Target, a DUF4354 domain-containing protein from Enterobacterales: MKMSYVICSALLALTTISAHASPVKTPDLRIDAFKKEQGALAQRGELLYEVVFDVNVANLQNEDFKMPKSCFILSDEKGNKVVSSGISANLLMHYGGLDSKEGIVMFTSKDKNIYDMSLVRWSSTGCQSNTAKG

Starting nanobody: QVQLVESGGGSVQPGGSLRLSCVVSGYTSIYPIFGWFRQVPGKGLEWVSGINWNDGTTYYADSVKGRFTISQDNAKNTVYLQMNSLKPEDTAMYYCAAFRELDGYFIVSLYWGKGTQVTVSS

In silico complex, binder last:
């Protein structure tokens, strides 16, 4: 069910006529993330801690969002950050206007503090390391 | 660390062929499927093909079935994508990536190559 009702209630600010507002061409994404499971993996005799999130990614714009090469960042209140180690491929595909997709995002760390981290956001930069650009 | 290095891109005419290579170094036990994404300029990523390093199972997107063949050479730590009957629509930057299956999803690892350009034009 598609509803256009959101449009009507906000436009009473006609005095602003949006003369300063340009059409927004940058996509807006909403990320909802819920931890699904956590565990440890043995690799070369070292433990790697893994958390798995169920993720919903929504394109909030009426325009298509052409998903670039990108990643997800897991963070906590202390400023610790971990770059995603795995992303379900469907989340990296094309989004139509107002489309959303469900998928999985995984994070892996040698530090067990990853189990206590819960804020997930999308990023098009800082994707090649364990440290995201702030 | 896992590293993936693509090569073999180039320019060809429609109907031509190219063979892409991806040299894999580092650990692959967590993400045992190796394969290819592509990106047409100004468009999103499209999954193309993968091969399970351990058992040789192959996977193809519908758009390339019958034209592309993925294979592996474990002795050289290399995955190949033989691309035949190339079309202008196959023009893209091709990235090698490692994948894992979970809950019906293909999970793409953090480790992506820098890409190799394929251009198909008259």
């Amino acid at each position: 069910m598609k509803m256009s009702y959101v449009i009507c209630s906000a436009l009473l600010a006609l005095t602003t006529i949006s003369a300063h507002a340009s059409p927004v061409k940058t996509p807006d994404l909403r990320i909802d993330a819920f931890k699904k499971e956590q565990g440890a993996l043995a690799q070369r005799g070292e433990l790697l801690y893994e958390v798995v999130f169920d993720v919903n990614v929504a394109n909030l714009q009426n325009e298509d969002f052409k998903m670039p090469k990108s990643c997800f960042i897991l963070s906590d209140e202390k400023g610790n950050k971990v770059v995603s180690s795995g992303i379900s491929a469907n989340l990296l595909m094309h989004y139509g206007g107002l489309d959303s997709k469900e998928g999985i995002v995984m994070f892996t760390s040698k530090d067990k503090n990853i189990y206590d981290m819960s804020l997930v956001r999308w990023s098009s930069t800082g994707c090649q390391s364990n440290t995201a650009k702030g | 660390q896992v590293q993936l290095v693509e090569s073999g891109g180039g320019s060809v005419q429609p109907g031509g062929s190219l063979r892409l290579s991806c040299v894999v170094s580092g650990y692959t036990s967590i993400y045992p499927i190796f394969g290819w994404f592509r990106q047409v300029p100004g468009k999103g990523l499209e999954w193309v093909s993968g091969i399970n390093w351990n058992d040789g199972t192959t996977y193809y997107a519908d758009s390339v079935k019958g034209r592309f063949t993925i294979s592996q050479d474990n002795a050289k730590n290399t995955v190949y994508l033989q691309m035949n009957s190339l079309k202008p629509e196959d023009t893209a930057m091709y990235y090698c990536a490692a994948f894992r299956e979970l809950d019906g999803y293909f999970i793409v690892s953090l480790y992506w190559g820098k890409g190799t350009q394929v251009t198909v034009s008259s």

The site centered on target residues S85 to A89, where the nanobody's CDR3 formed backbone hydrogen bonds. CDR3 also reached the target's K36, E50, I104 and M106, while framework residues lay against its helix around L92. Numbering is sequential along each chain, with no antibody scheme, and every substitution is in the nanobody. All structures and binding changes here were computed, not observed in an experiment.

Round 1 combined Y31N and Y105N. Y31 had hydrogen-bonded to the target's S85 backbone, and Y105 had lain against target S88, N90, G103 and I104 while bonding to the E102 backbone. The variant's predicted grip was far looser than the starting design's. It could not be placed reliably on the target, so any blame on the two lost rings is inference.

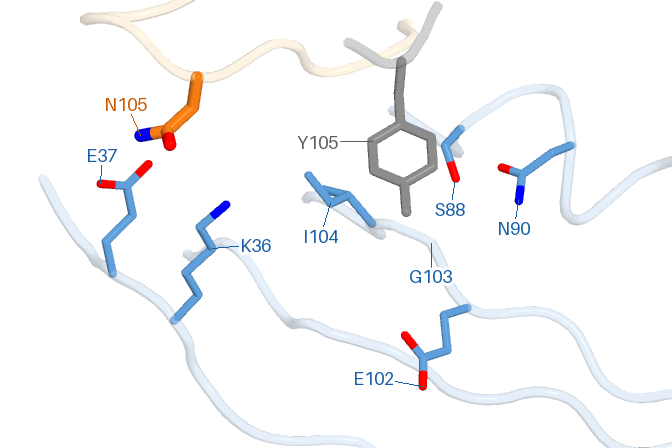
Y105N laid onto the earlier pose near target S88, N90 and I104, with the old side chain gray, the new one orange and target residues blue. These views use one predicted model apiece and draw its polar contacts as dashes; the text goes by what most predictions agree on, which may be fewer bonds.

Round 2 tried Y31L and D103A, changing that same tyrosine and an aspartate that formed a salt bridge with target K36 and touched I104. Predicted affinity was lower than the starting design's. Neither new residue held a steady contact and the pose moved, so either change could have been responsible.

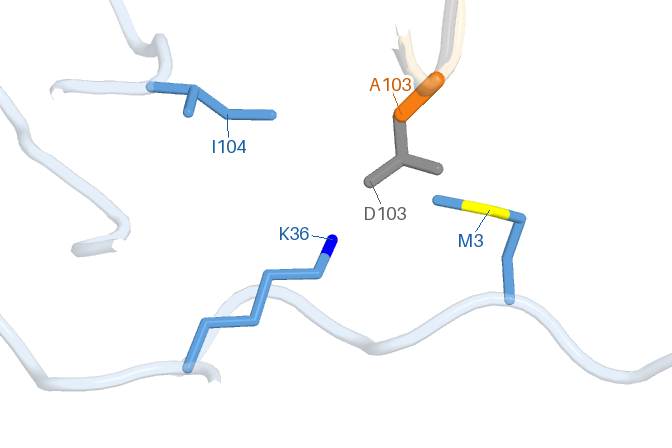
D103A with target K36 and I104.

Round 3 made V108A and L110D. The old residues had backbone bonds to target I87 and S85, respectively, and L110 also rested against S85 and C127. The modelled interface bound better, and this became the working design. Both backbone bonds survived, though the C127 contact and a framework bond to target K69 went. Aspartate may have suited the polar surroundings, including target S129, better than leucine.

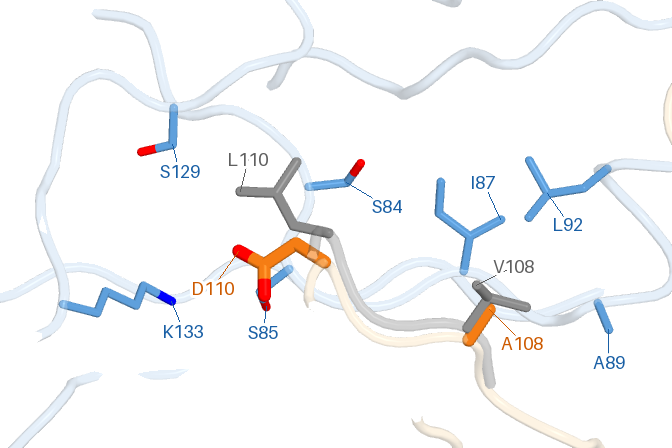
L110D and V108A with target S85, I87, S129 and K133.

Round 4 paired I30L with F106H. I30 had touched target Q43, and F106 had a backbone bond to target A89. The predicted grip was much looser than the working design's. L30 met target L41 instead and H106 kept the bond, which left the size of the drop unexplained.

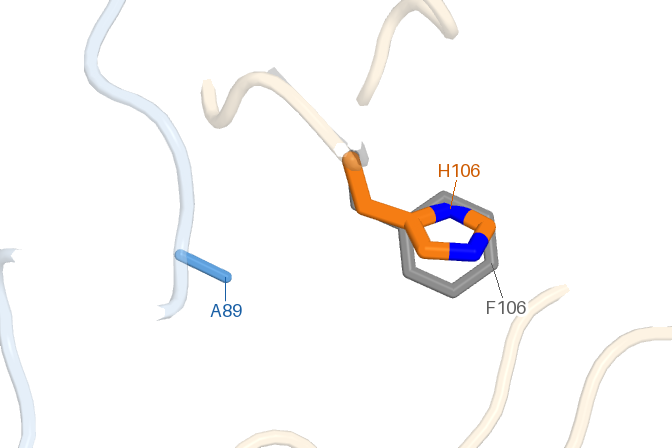
F106H with target A89.

Round 5 tested Y31W alone, where the tyrosine now only grazed target S85. Computed affinity was higher, and the substitution was carried forward. W31 brushed target S85 and G86, and framework F37 gained contact with target M93. The larger ring may have helped seat the nanobody, though such light contacts explain little.

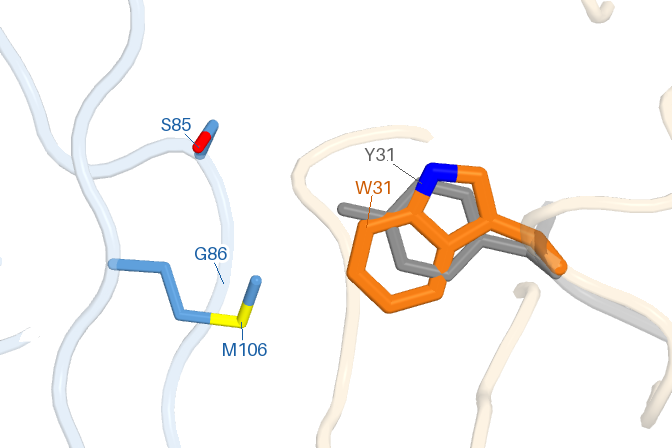
Y31W with target S85, G86 and M106.

Round 6 combined D103G with the reversion A108V. D103 had paired with target K36 and touched I104, but also sat near the like-charged E37; A108 had its backbone bond to target I87. The interface was predicted to bind about the same, so neither was kept. G103 had no stable contact, while V108 kept the bond and added packing against I87. Unless the effects cancelled, the salt bridge was dispensable and round 3 owed more to D110.

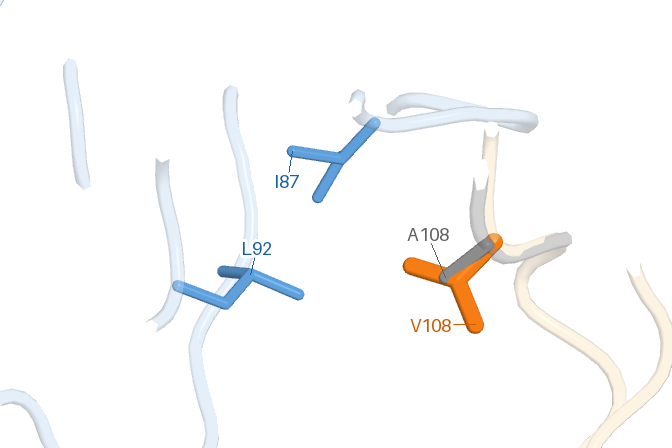
A108V with target I87 and L92.

Round 7 introduced S109K and D110I. S109 had skimmed target S85 and G86, while D110 bonded to the S85 backbone and to S129. The modelled grip was far looser. K109 hardly reached S85, and I110 lost both bonds and leaned on target L92, with framework contacts rearranging too. The branched hydrophobe may have disturbed the backbone pairing, though the lysine could share the blame.

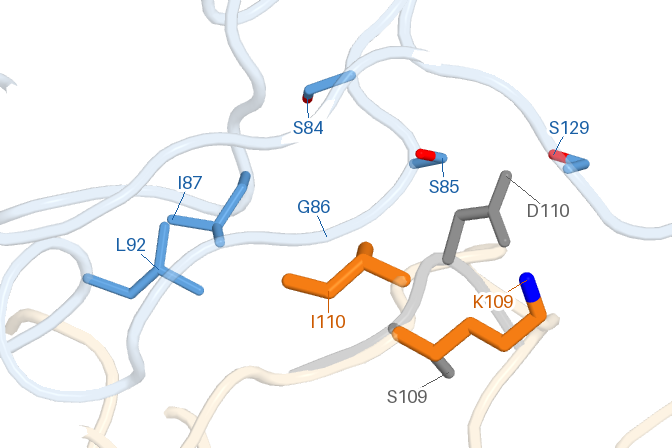
D110I and S109K with target S85, G86, L92 and S129.

Round 8 tried Y105L and D110L. Y105 had covered target S88, N90 and E102 to I104, bonding to the E102 backbone, and D110 had held target S85 and S129. Predicted affinity was far lower. L105 retained only S88 and I104, and L110 moved to target V83 and S84 without hydrogen bonds. Both the smaller footprint and the lost polar contacts probably mattered.

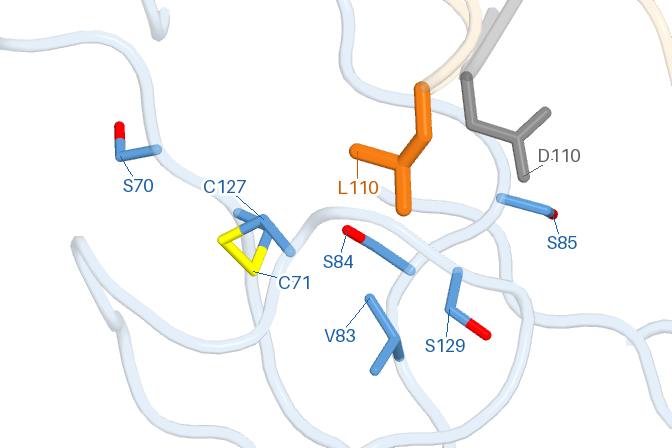
D110L with target V83, S84, S85 and S129.

Round 9 paired I30N with D103G, replacing a light touch on target Q43 and the salt bridge to target K36. The computed interface bound essentially no differently, and the working design stayed. N30 still grazed Q43, and G103 only brushed target I104. Perhaps repulsion from target E37 had offset much of the salt bridge's benefit.

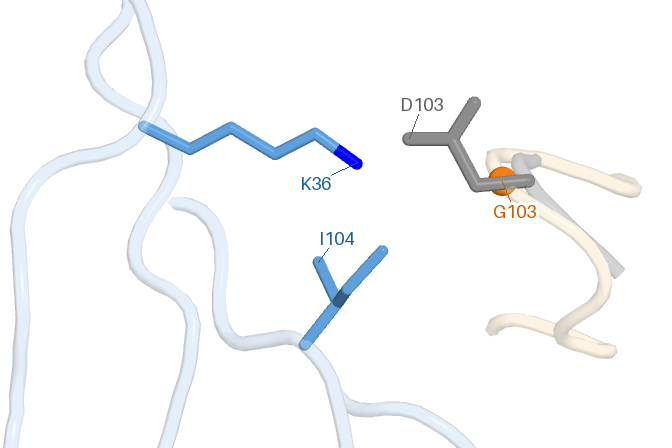
D103G with target K36 and I104.

Round 10 made F106V and S109P, at the backbone bond to target A89 and the faint contact with target S85 and G86. The predicted grip was much looser. No dependable pose emerged. Proline restricts the backbone and could have distorted this stretch of CDR3, but losing the aromatic ring might also have hurt.

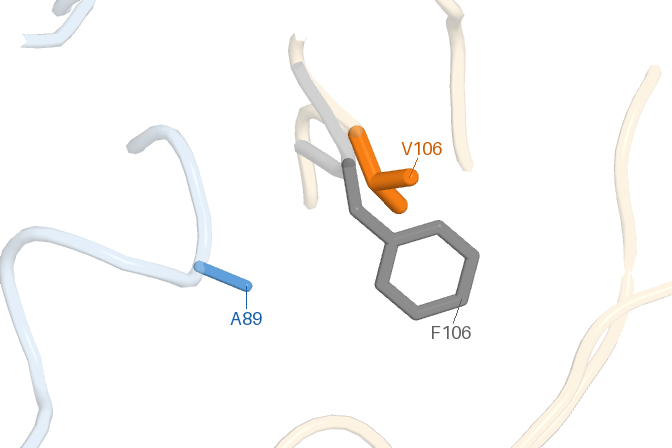
F106V with target A89.

Round 11 combined D103E and S109L, again changing the partner of target K36 and the serine beside target S85. Modelled affinity was far lower. E103 kept the salt bridge but lay near both E37 and D54 of the target, and L109 scarcely touched S85. Added repulsion was one possible cause; another was that position 109 needed serine, since every variant replacing it had fared badly.

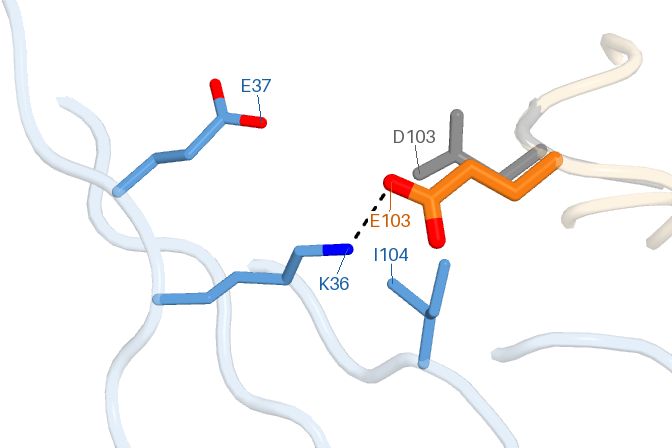
D103E with target K36, E37 and I104.

Round 12 introduced L102Y and I107V. L102 had rested on target I104 and M106, and I107 on target G86 to S88 and I104. The interface was predicted to bind better, and both entered the working design. Y102 kept the old contacts, extended to target K36, E37 and V52, and hydrogen-bonded to E37, while V107 traded I104 for M106. A ring with a polar tip plausibly suited this partly hydrophobic, partly charged patch, although neither substitution was tested alone.

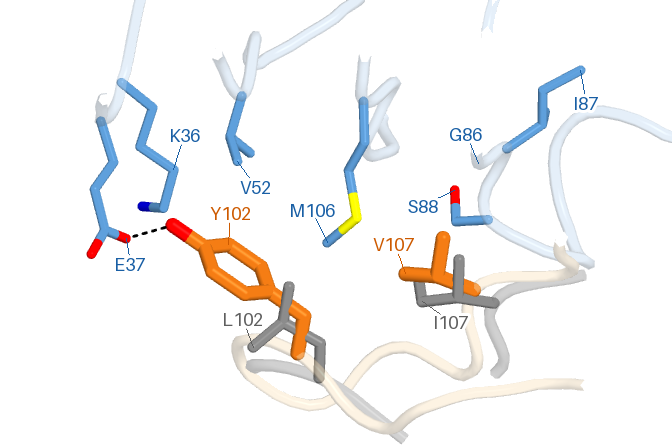
I107V and L102Y with target K36, E37, V52, I87 and M106.

Round 13 tried Y27R and D103Q. Y27 had bonded through its backbone to target R44, and D103 paired with target K36 close to the acidic D54. The expected grip was about as tight as before, and neither was adopted. R27 made no lasting contact, while Q103 hydrogen-bonded to K36, again suggesting that position 103 did not need a charge.

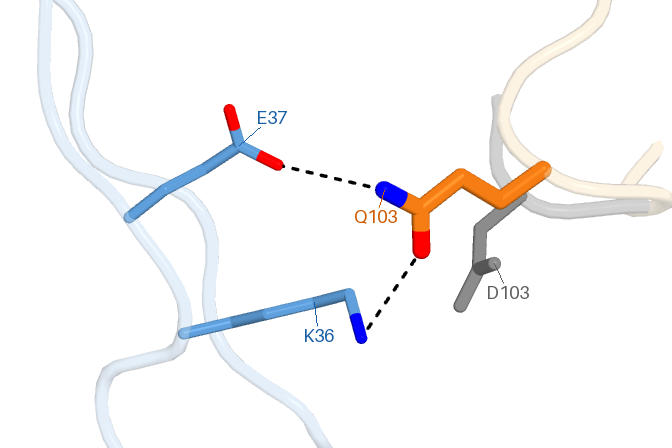
D103Q with target K36 and E37.

Round 14 tested T28D, at a threonine hydrogen-bonded to target Q43. Predicted affinity was similar, so T28 stayed. D28 made the same bond, apparently gaining nothing from its charge.

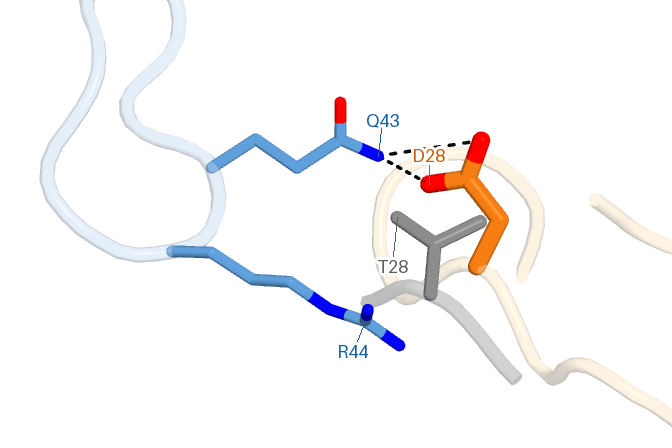
T28D with target Q43 and R44.

Round 15 combined T28D with F106P, changing the residues bonded to target Q43 and A89. The modelled interface bound worse. Both bonds persisted, but since T28D alone had been neutral, proline was the likely cause. It may have strained the loop or removed support that the phenyl ring gave it.

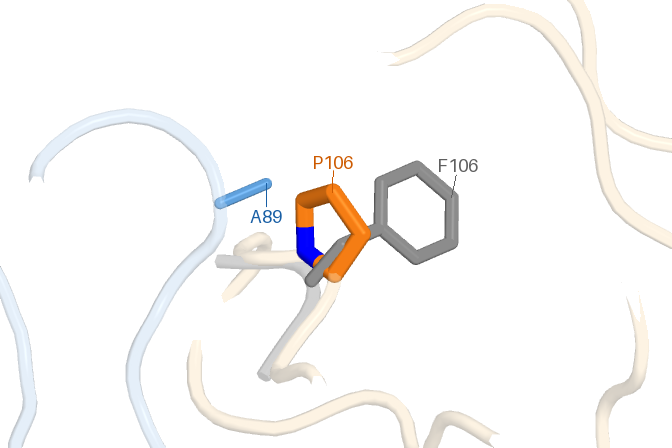
F106P with target A89.

The best design came from round 12 and carried Y31W, L102Y, I107V, V108A and L110D. It was predicted to bind far better than the start, with a confidently modelled interface.

Its sequence: QVQLVESGGGSVQPGGSLRLSCVVSGYTSIWPIFGWFRQVPGKGLEWVSGINWNDGTTYYADSVKGRFTISQDNAKNTVYLQMNSLKPEDTAMYYCAAFREYDGYFVASDYWGKGTQVTVSS

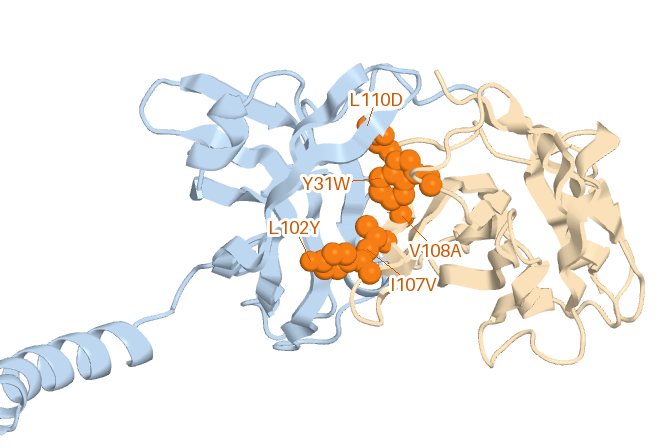
The final complex, with the target pale blue, the nanobody pale orange and side chains that differ from the start as orange spheres.

For this target, the predictions favor a CDR3 that pairs through its backbone at positions 106, 108 and 110 with target A89, I87 and S85. Along that stretch they favor phenylalanine at 106, a compact hydrophobe at 107, alanine or valine at 108, serine at 109 and aspartate at 110. They also favor tyrosines at 102 and 105, covering the surface around target I104, and tryptophan at 31. Nanobody R100 paired with target E50, and F37 and W112 lay against target L92, but these were never varied.

Position 103 tolerated glycine or glutamine, and position 28 threonine or aspartate. The changes to avoid, mostly judged from paired substitutions, are proline in the paired stretch, bulky residues at 109, hydrophobes at 110, loss of the rings at 105 or 106, and possibly a longer acid reaching toward target E37 and D54.